Biochemist: The target is the HTH-type transcriptional regulator LutR: MSDDERQDDSSPTKPARRSARVRGPGRRLRGAVANKLGTAILTGEYAPGDILPGEVVAAEELEVSRGAYREAMQVLAAKGLVESRPKTGTKVLPRERWNLLDPEVLSWAFAGTPDARLVKSLFELRLVIEPAAAAFAAQRRSQADLKQMRDALTSMRRNSLTTAEGRAADRDFHDALLRATKNDALIAISASIGAAVSLTTHFKQRRRQLPRDPIPDHARVLDAIAEGDPDEAADAMRVLVELALEDTNVALARGEPATDAEAIDAD

The starting nanobody is: QLQLVESGGGLVQAGGSMRLSCAASGFIGNVVFGWHRQAPGKQRELVAKIISSYTKLDDSVKGRFTISRDNTKNTVYLQMNSLKVEDTAVYYCAARNLLLDPNENYWGQGTQVTVSS

How does it sit?

Structural biologist: Every structure and outcome here comes from computational prediction, with no assay behind it. Numbering is sequential along each chain. The nanobody lies against a helical surface mixing acidic and hydrophobic residues. Its N30 in CDR1 and S52 in CDR2 hydrogen-bond to target E242, while its K49 and R96 form salt bridges with target E246. In CDR3, L98 and L99 both rest against target L245.

Biochemist: The first candidate has K49->E, L98->I and P102->L. K49 pairs with target E246, L98 touches target E242, L245, E246 and N249, and P102 meets that same N249. What happens?

Structural biologist: Predicted affinity decreases sharply, and no reliable pose emerges. Glutamate at 49 could turn attraction into repulsion, though its effect isn't isolated.

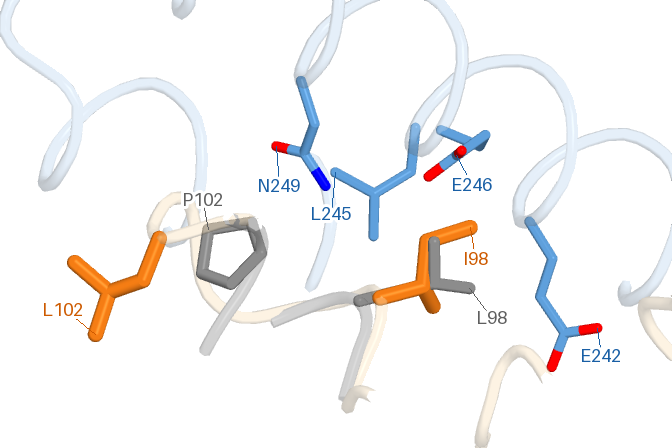
L98->I and P102->L on the starting pose, with old side chains gray, new ones orange, and target E242, L245, E246 and N249 blue. Here and below, any dashes link polar atoms that lie close in one sampled model; some don't hold up in repeat predictions, and the text doesn't count them.

Biochemist: What about S52->T, L98->D and L99->I? S52 bonds to target E242, and L99 packs beside L98, against target K120, E124 and L245.

Structural biologist: There is a large decrease in predicted affinity, with the placement uncertain. Aspartate probably suits the nearby target glutamates poorly.

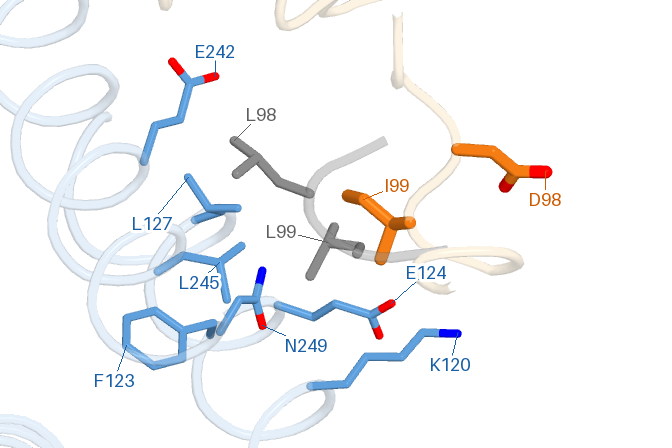
L98->D and L99->I overlaid on the starting pose, near target E124, E242 and L245.

Biochemist: And N30->Y with L98->Y, where both original residues touch target E242?

Structural biologist: Predicted affinity falls steeply. The pose is unresolved, but the rings may be too bulky together.

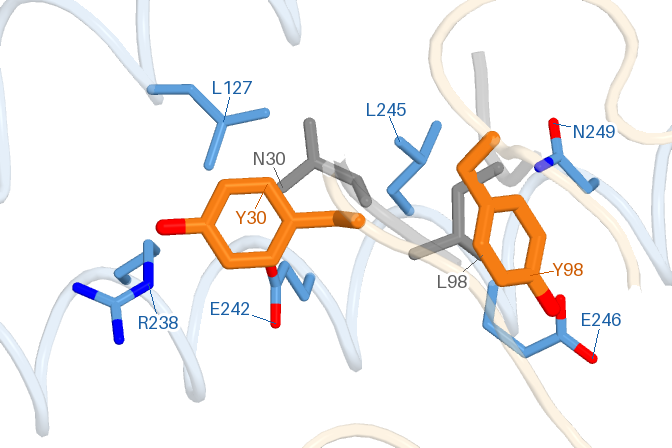
N30->Y and L98->Y overlaid on the starting pose, around target R238, E242 and L245.

Biochemist: Next come R96->V, D101->Y and E104->R in CDR3. Only R96 has a steady contact, its salt bridge to target E246.

Structural biologist: Predicted affinity increases greatly, and this becomes the baseline for further changes. None of the new residues holds a steady contact, but the nanobody shifts. Its I51 moves from target L243 and E246 to E242, its Y54 trades target R212 for V239, and its S53 gains a hydrogen bond to target D235. A less negative loop plausibly suits this acidic surface.

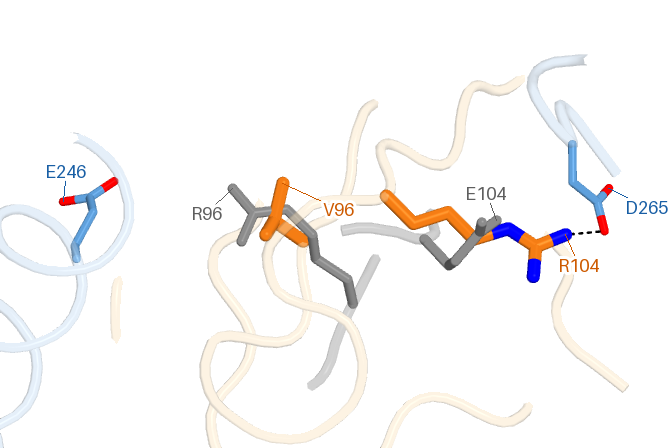
R96->V and E104->R, with target E246 and D265.

Biochemist: From there, what do V32->Y, R104->Q and Y106->V do? V32 grazes target E246, and the others have no lasting contact.

Structural biologist: They greatly decrease predicted affinity. Y32 reaches target E242, but the pose moves, breaking the bonds from N30 and S52 to that glutamate and separating L99 from target K120. The larger ring may displace its neighbours.

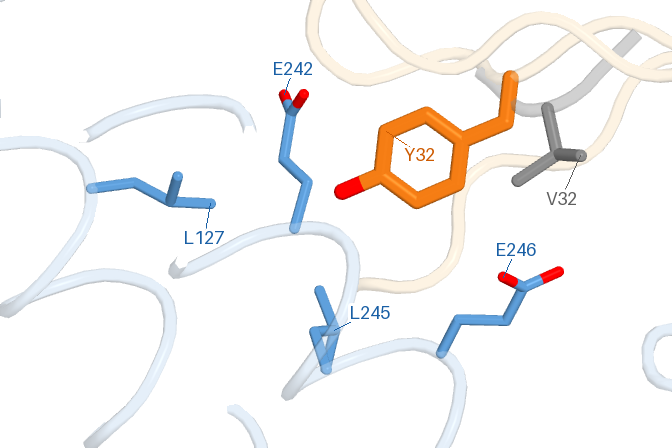
V32->Y beside target L127, E242, L245 and E246.

Biochemist: Take S53->N and L99->Q. S53 hydrogen-bonds to target R220 and D235, while L99 still meets target K120, E124 and L245.

Structural biologist: Predicted affinity drops far below the baseline, without a dependable pose. A polar amide may be a poor substitute for leucine's hydrophobic tip.

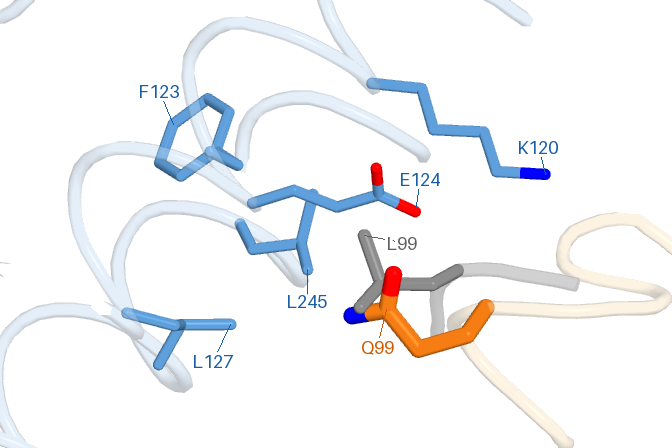
L99->Q overlaid on the baseline pose, among target K120, E124 and L245.

Biochemist: How about L99->W at that site, with Y54->V, where the tyrosine lies against target V239 and L243?

Structural biologist: The decrease in predicted affinity is again large. The new contacts are uncertain, but tryptophan may crowd its site while valine covers less surface.

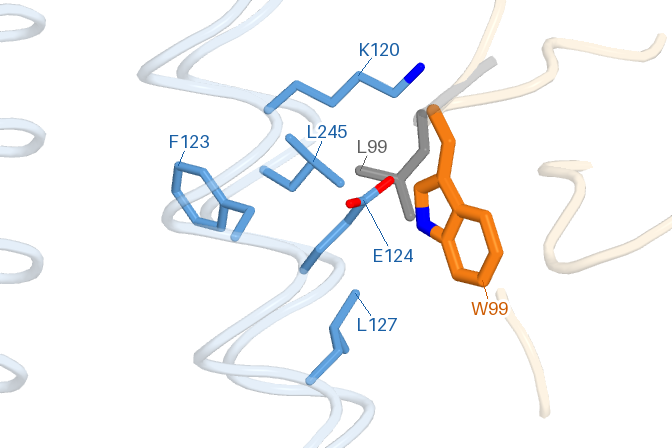
L99->W overlaid on the baseline pose, near target F123, L127 and L245.

Biochemist: Then S52->N, S53->K and R104->I? The serines bond to target E242, R220 and D235, and R104 has no regular partner.

Structural biologist: Predicted affinity is much lower, and the nanobody cannot be placed with confidence. Those hydrogen bonds may depend on serine's short reach.

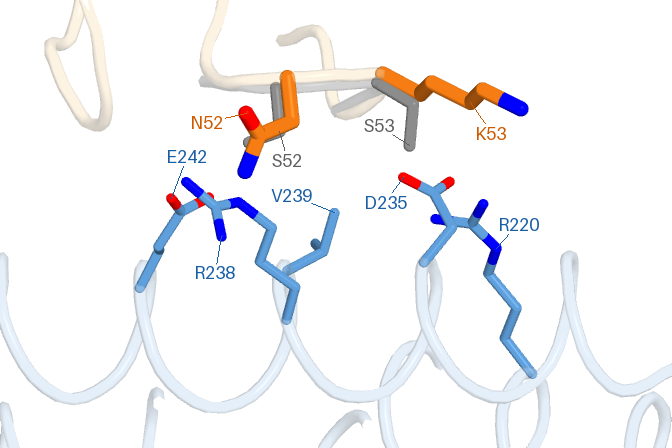
S52->N and S53->K overlaid on the baseline pose, facing target R220, D235 and E242.

Biochemist: V32->A and S53->R alter the light touch on target E246 and the bonds to target R220 and D235. The result?

Structural biologist: A steep decrease in predicted affinity, with no trustworthy pose. Arginine could pair with the target's aspartate, but might also crowd or repel target R220.

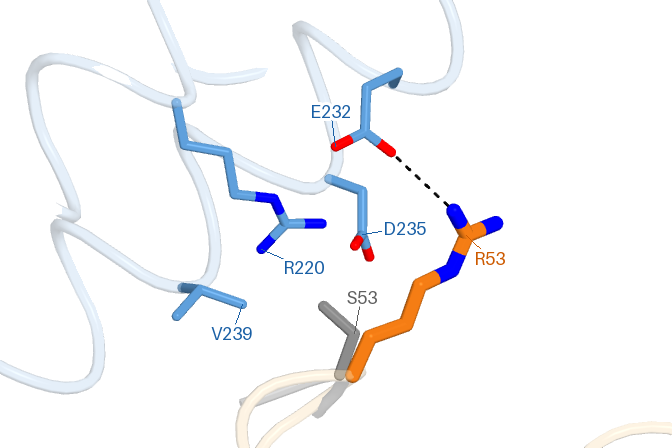
S53->R with target R220, E232, D235 and V239.

Biochemist: What if S53->T replaces that same bonding serine, and L99->P the leucine against target L245?

Structural biologist: Predicted affinity decreases heavily. No clear arrangement emerges, though proline restricts the backbone and could distort CDR3.

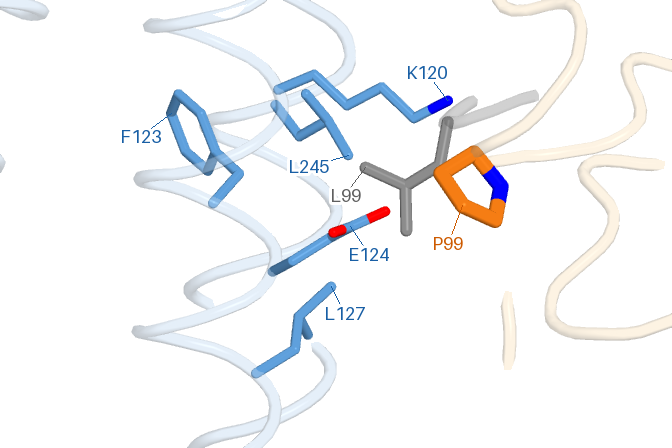
L99->P overlaid on the baseline pose, by target K120, E124 and L245.

Biochemist: And I51->T with L99->F? I51 rests on target E242, and L99 on target K120, E124 and L245.

Structural biologist: This candidate suffers a large decrease in predicted affinity, and its pose is doubtful. Threonine offers less hydrophobic surface, and a flat ring may not fit where leucine does.

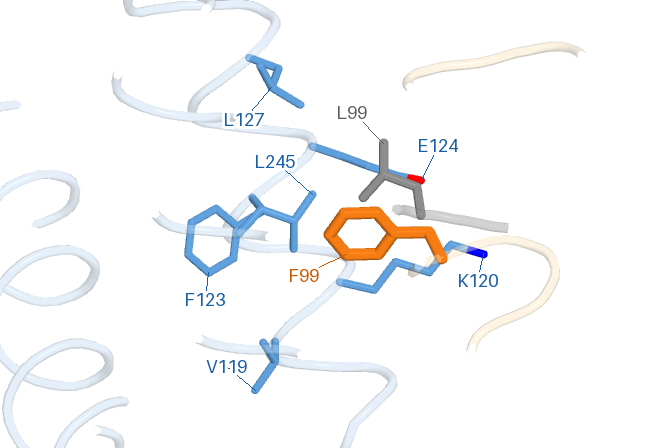
L99->F overlaid on the baseline pose, near target F123, L127 and L245.

Biochemist: Consider N30->V, L98->I and Y106->A. N30 bonds to target E242, L98 lies along the same helix, and Y106 makes no steady contact.

Structural biologist: Predicted affinity falls a long way, leaving the placement unsettled. Valine cannot make asparagine's side-chain hydrogen bond, and isoleucine's earlier branch may disturb packing.

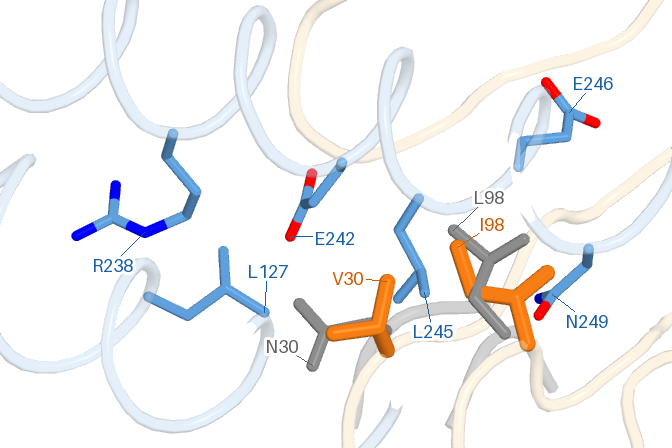
N30->V and L98->I with target E242, L245, E246 and N249.

Biochemist: L57->Y, Y101->D and R104->E all change residues without persistent target contacts. What follows?

Structural biologist: Predicted affinity decreases strongly. The pose shifts and the replacements also lack steady partners, so contacts don't explain it. Added negative charge might.

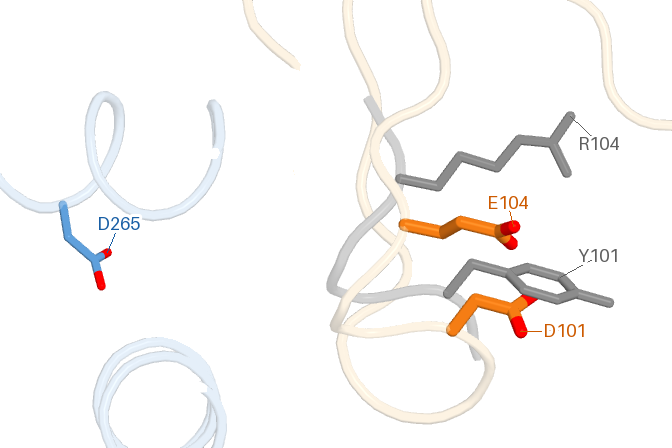
Y101->D and R104->E with target D265.

Biochemist: What of V32->R, at the edge of target E246, and L99->N, against target K120, E124 and L245?

Structural biologist: They bring a major decrease in predicted affinity and no convincing pose. Asparagine may be too short and polar, and arginine too large.

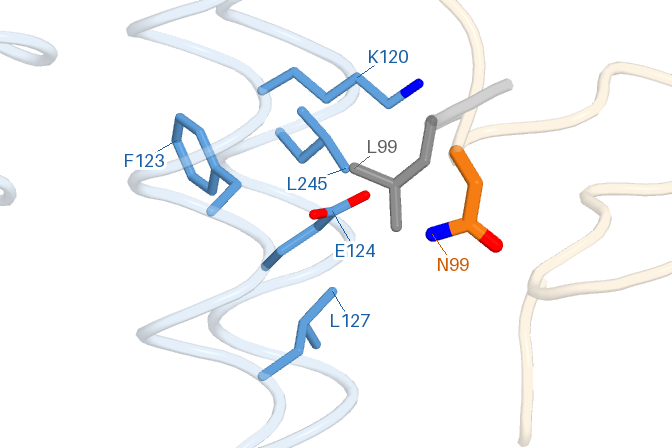
L99->N overlaid on the baseline pose, among target K120, E124 and L245.

Biochemist: Suppose only Y101->D and R104->E are made, restoring the starting residues at two positions without steady contacts.

Structural biologist: Predicted affinity decreases, though less than with L57->Y included. Neither acid finds a stable partner, while the pose shifts and L99 gains a backbone hydrogen bond to target K120. Y101 and R104 therefore seem to help as a pair, perhaps through overall charge.

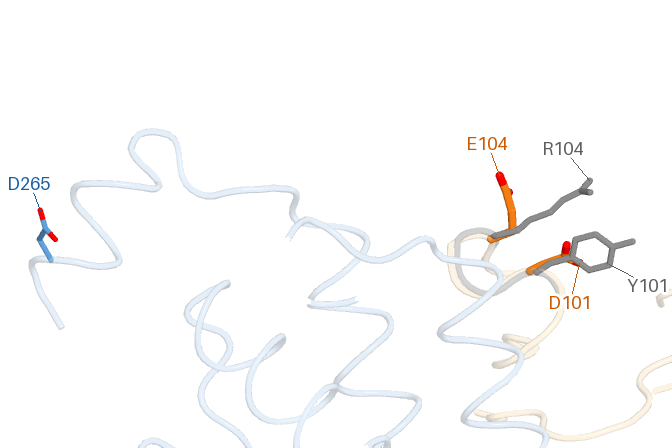
The Y101->D and R104->E pair, shown with target D265.

Biochemist: And G29->N with L98->V? G29 has no regular contact, while L98 meets target E242, L245, E246 and N249.

Structural biologist: Predicted affinity drops sharply, and the geometry is uncertain. Valine may not reach far enough, or CDR1 may need glycine's flexibility.

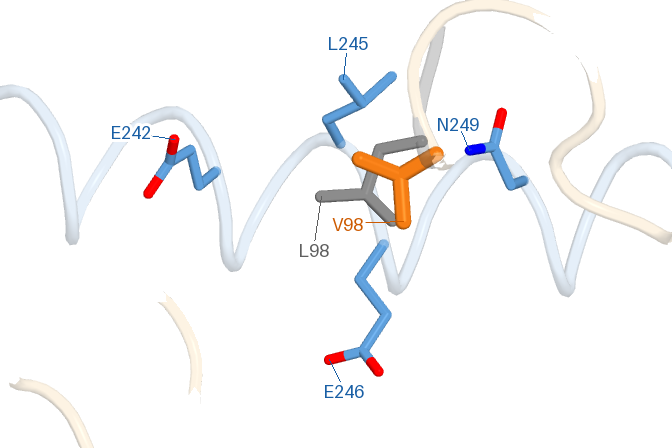
L98->V overlaid on the baseline pose, against target E242, L245, E246 and N249.

Biochemist: How do N30->H and L100->H fare? N30 bonds to target E242, and L100 only brushes target K120.

Structural biologist: Predicted affinity increases, and both changes are kept. H30 preserves the hydrogen bond and packs against target L127, R238 and E242. In a shifted pose, the backbones of H100 and L98 bond to target K120. L99 exchanges target K120 for L127, Y101 reaches target A116, and P102 leaves target N249. Histidine at 30 plausibly combines polar bonding with broader packing, but neither change is tested alone.

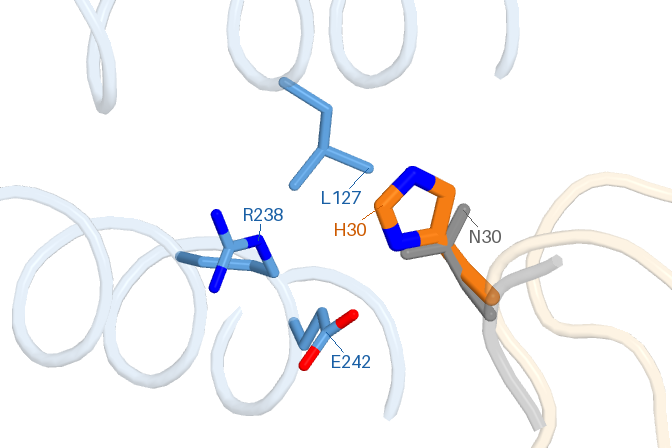
N30->H with target L127, R238 and E242.

Biochemist: Which design is best overall?

Structural biologist: That one, carrying N30->H, R96->V, L100->H, D101->Y and E104->R, with predicted affinity far above the start. Its sequence is: QLQLVESGGGLVQAGGSMRLSCAASGFIGHVVFGWHRQAPGKQRELVAKIISSYTKLDDSVKGRFTISRDNTKNTVYLQMNSLKVEDTAVYYCAAVNLLHYPNRNYWGQGTQVTVSS

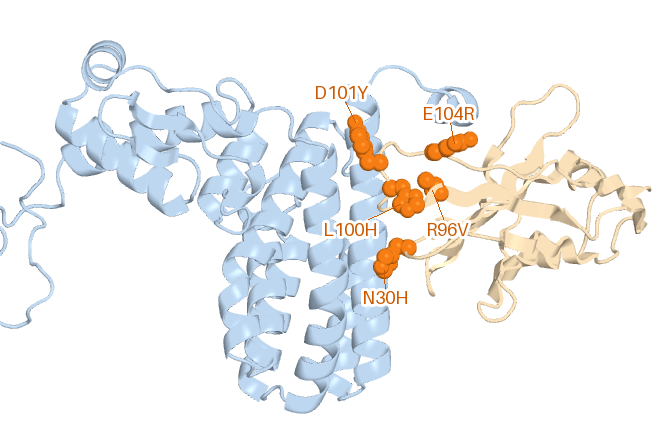
The final complex, with the target pale blue, the nanobody pale orange, and side chains that differ from the start as orange spheres.

Biochemist: So what does this target want from a binder?

Structural biologist: The predictions favor hydrogen-bond donors at binder positions 30 and 52 for target E242, lysine at 49 for target E246, and a small serine at 53 for target R220 and D235. Leucines at 98 and 99 pack around target L245, I51 rests on target E242, and Y54 covers target V239 and L243. The CDR3 backbone and N103 bond to target K120, while aromatic Y101 lies against target A116, R117 and K120.

They disfavor acids at binder positions 101 and 104 together. Every candidate replacing V32, S52, S53, L98 or L99 also has much lower predicted affinity, though always with other changes present. The favored pattern is a pair of leucines, surrounded by well-placed polar groups, on a CDR3 that avoids excess negative charge.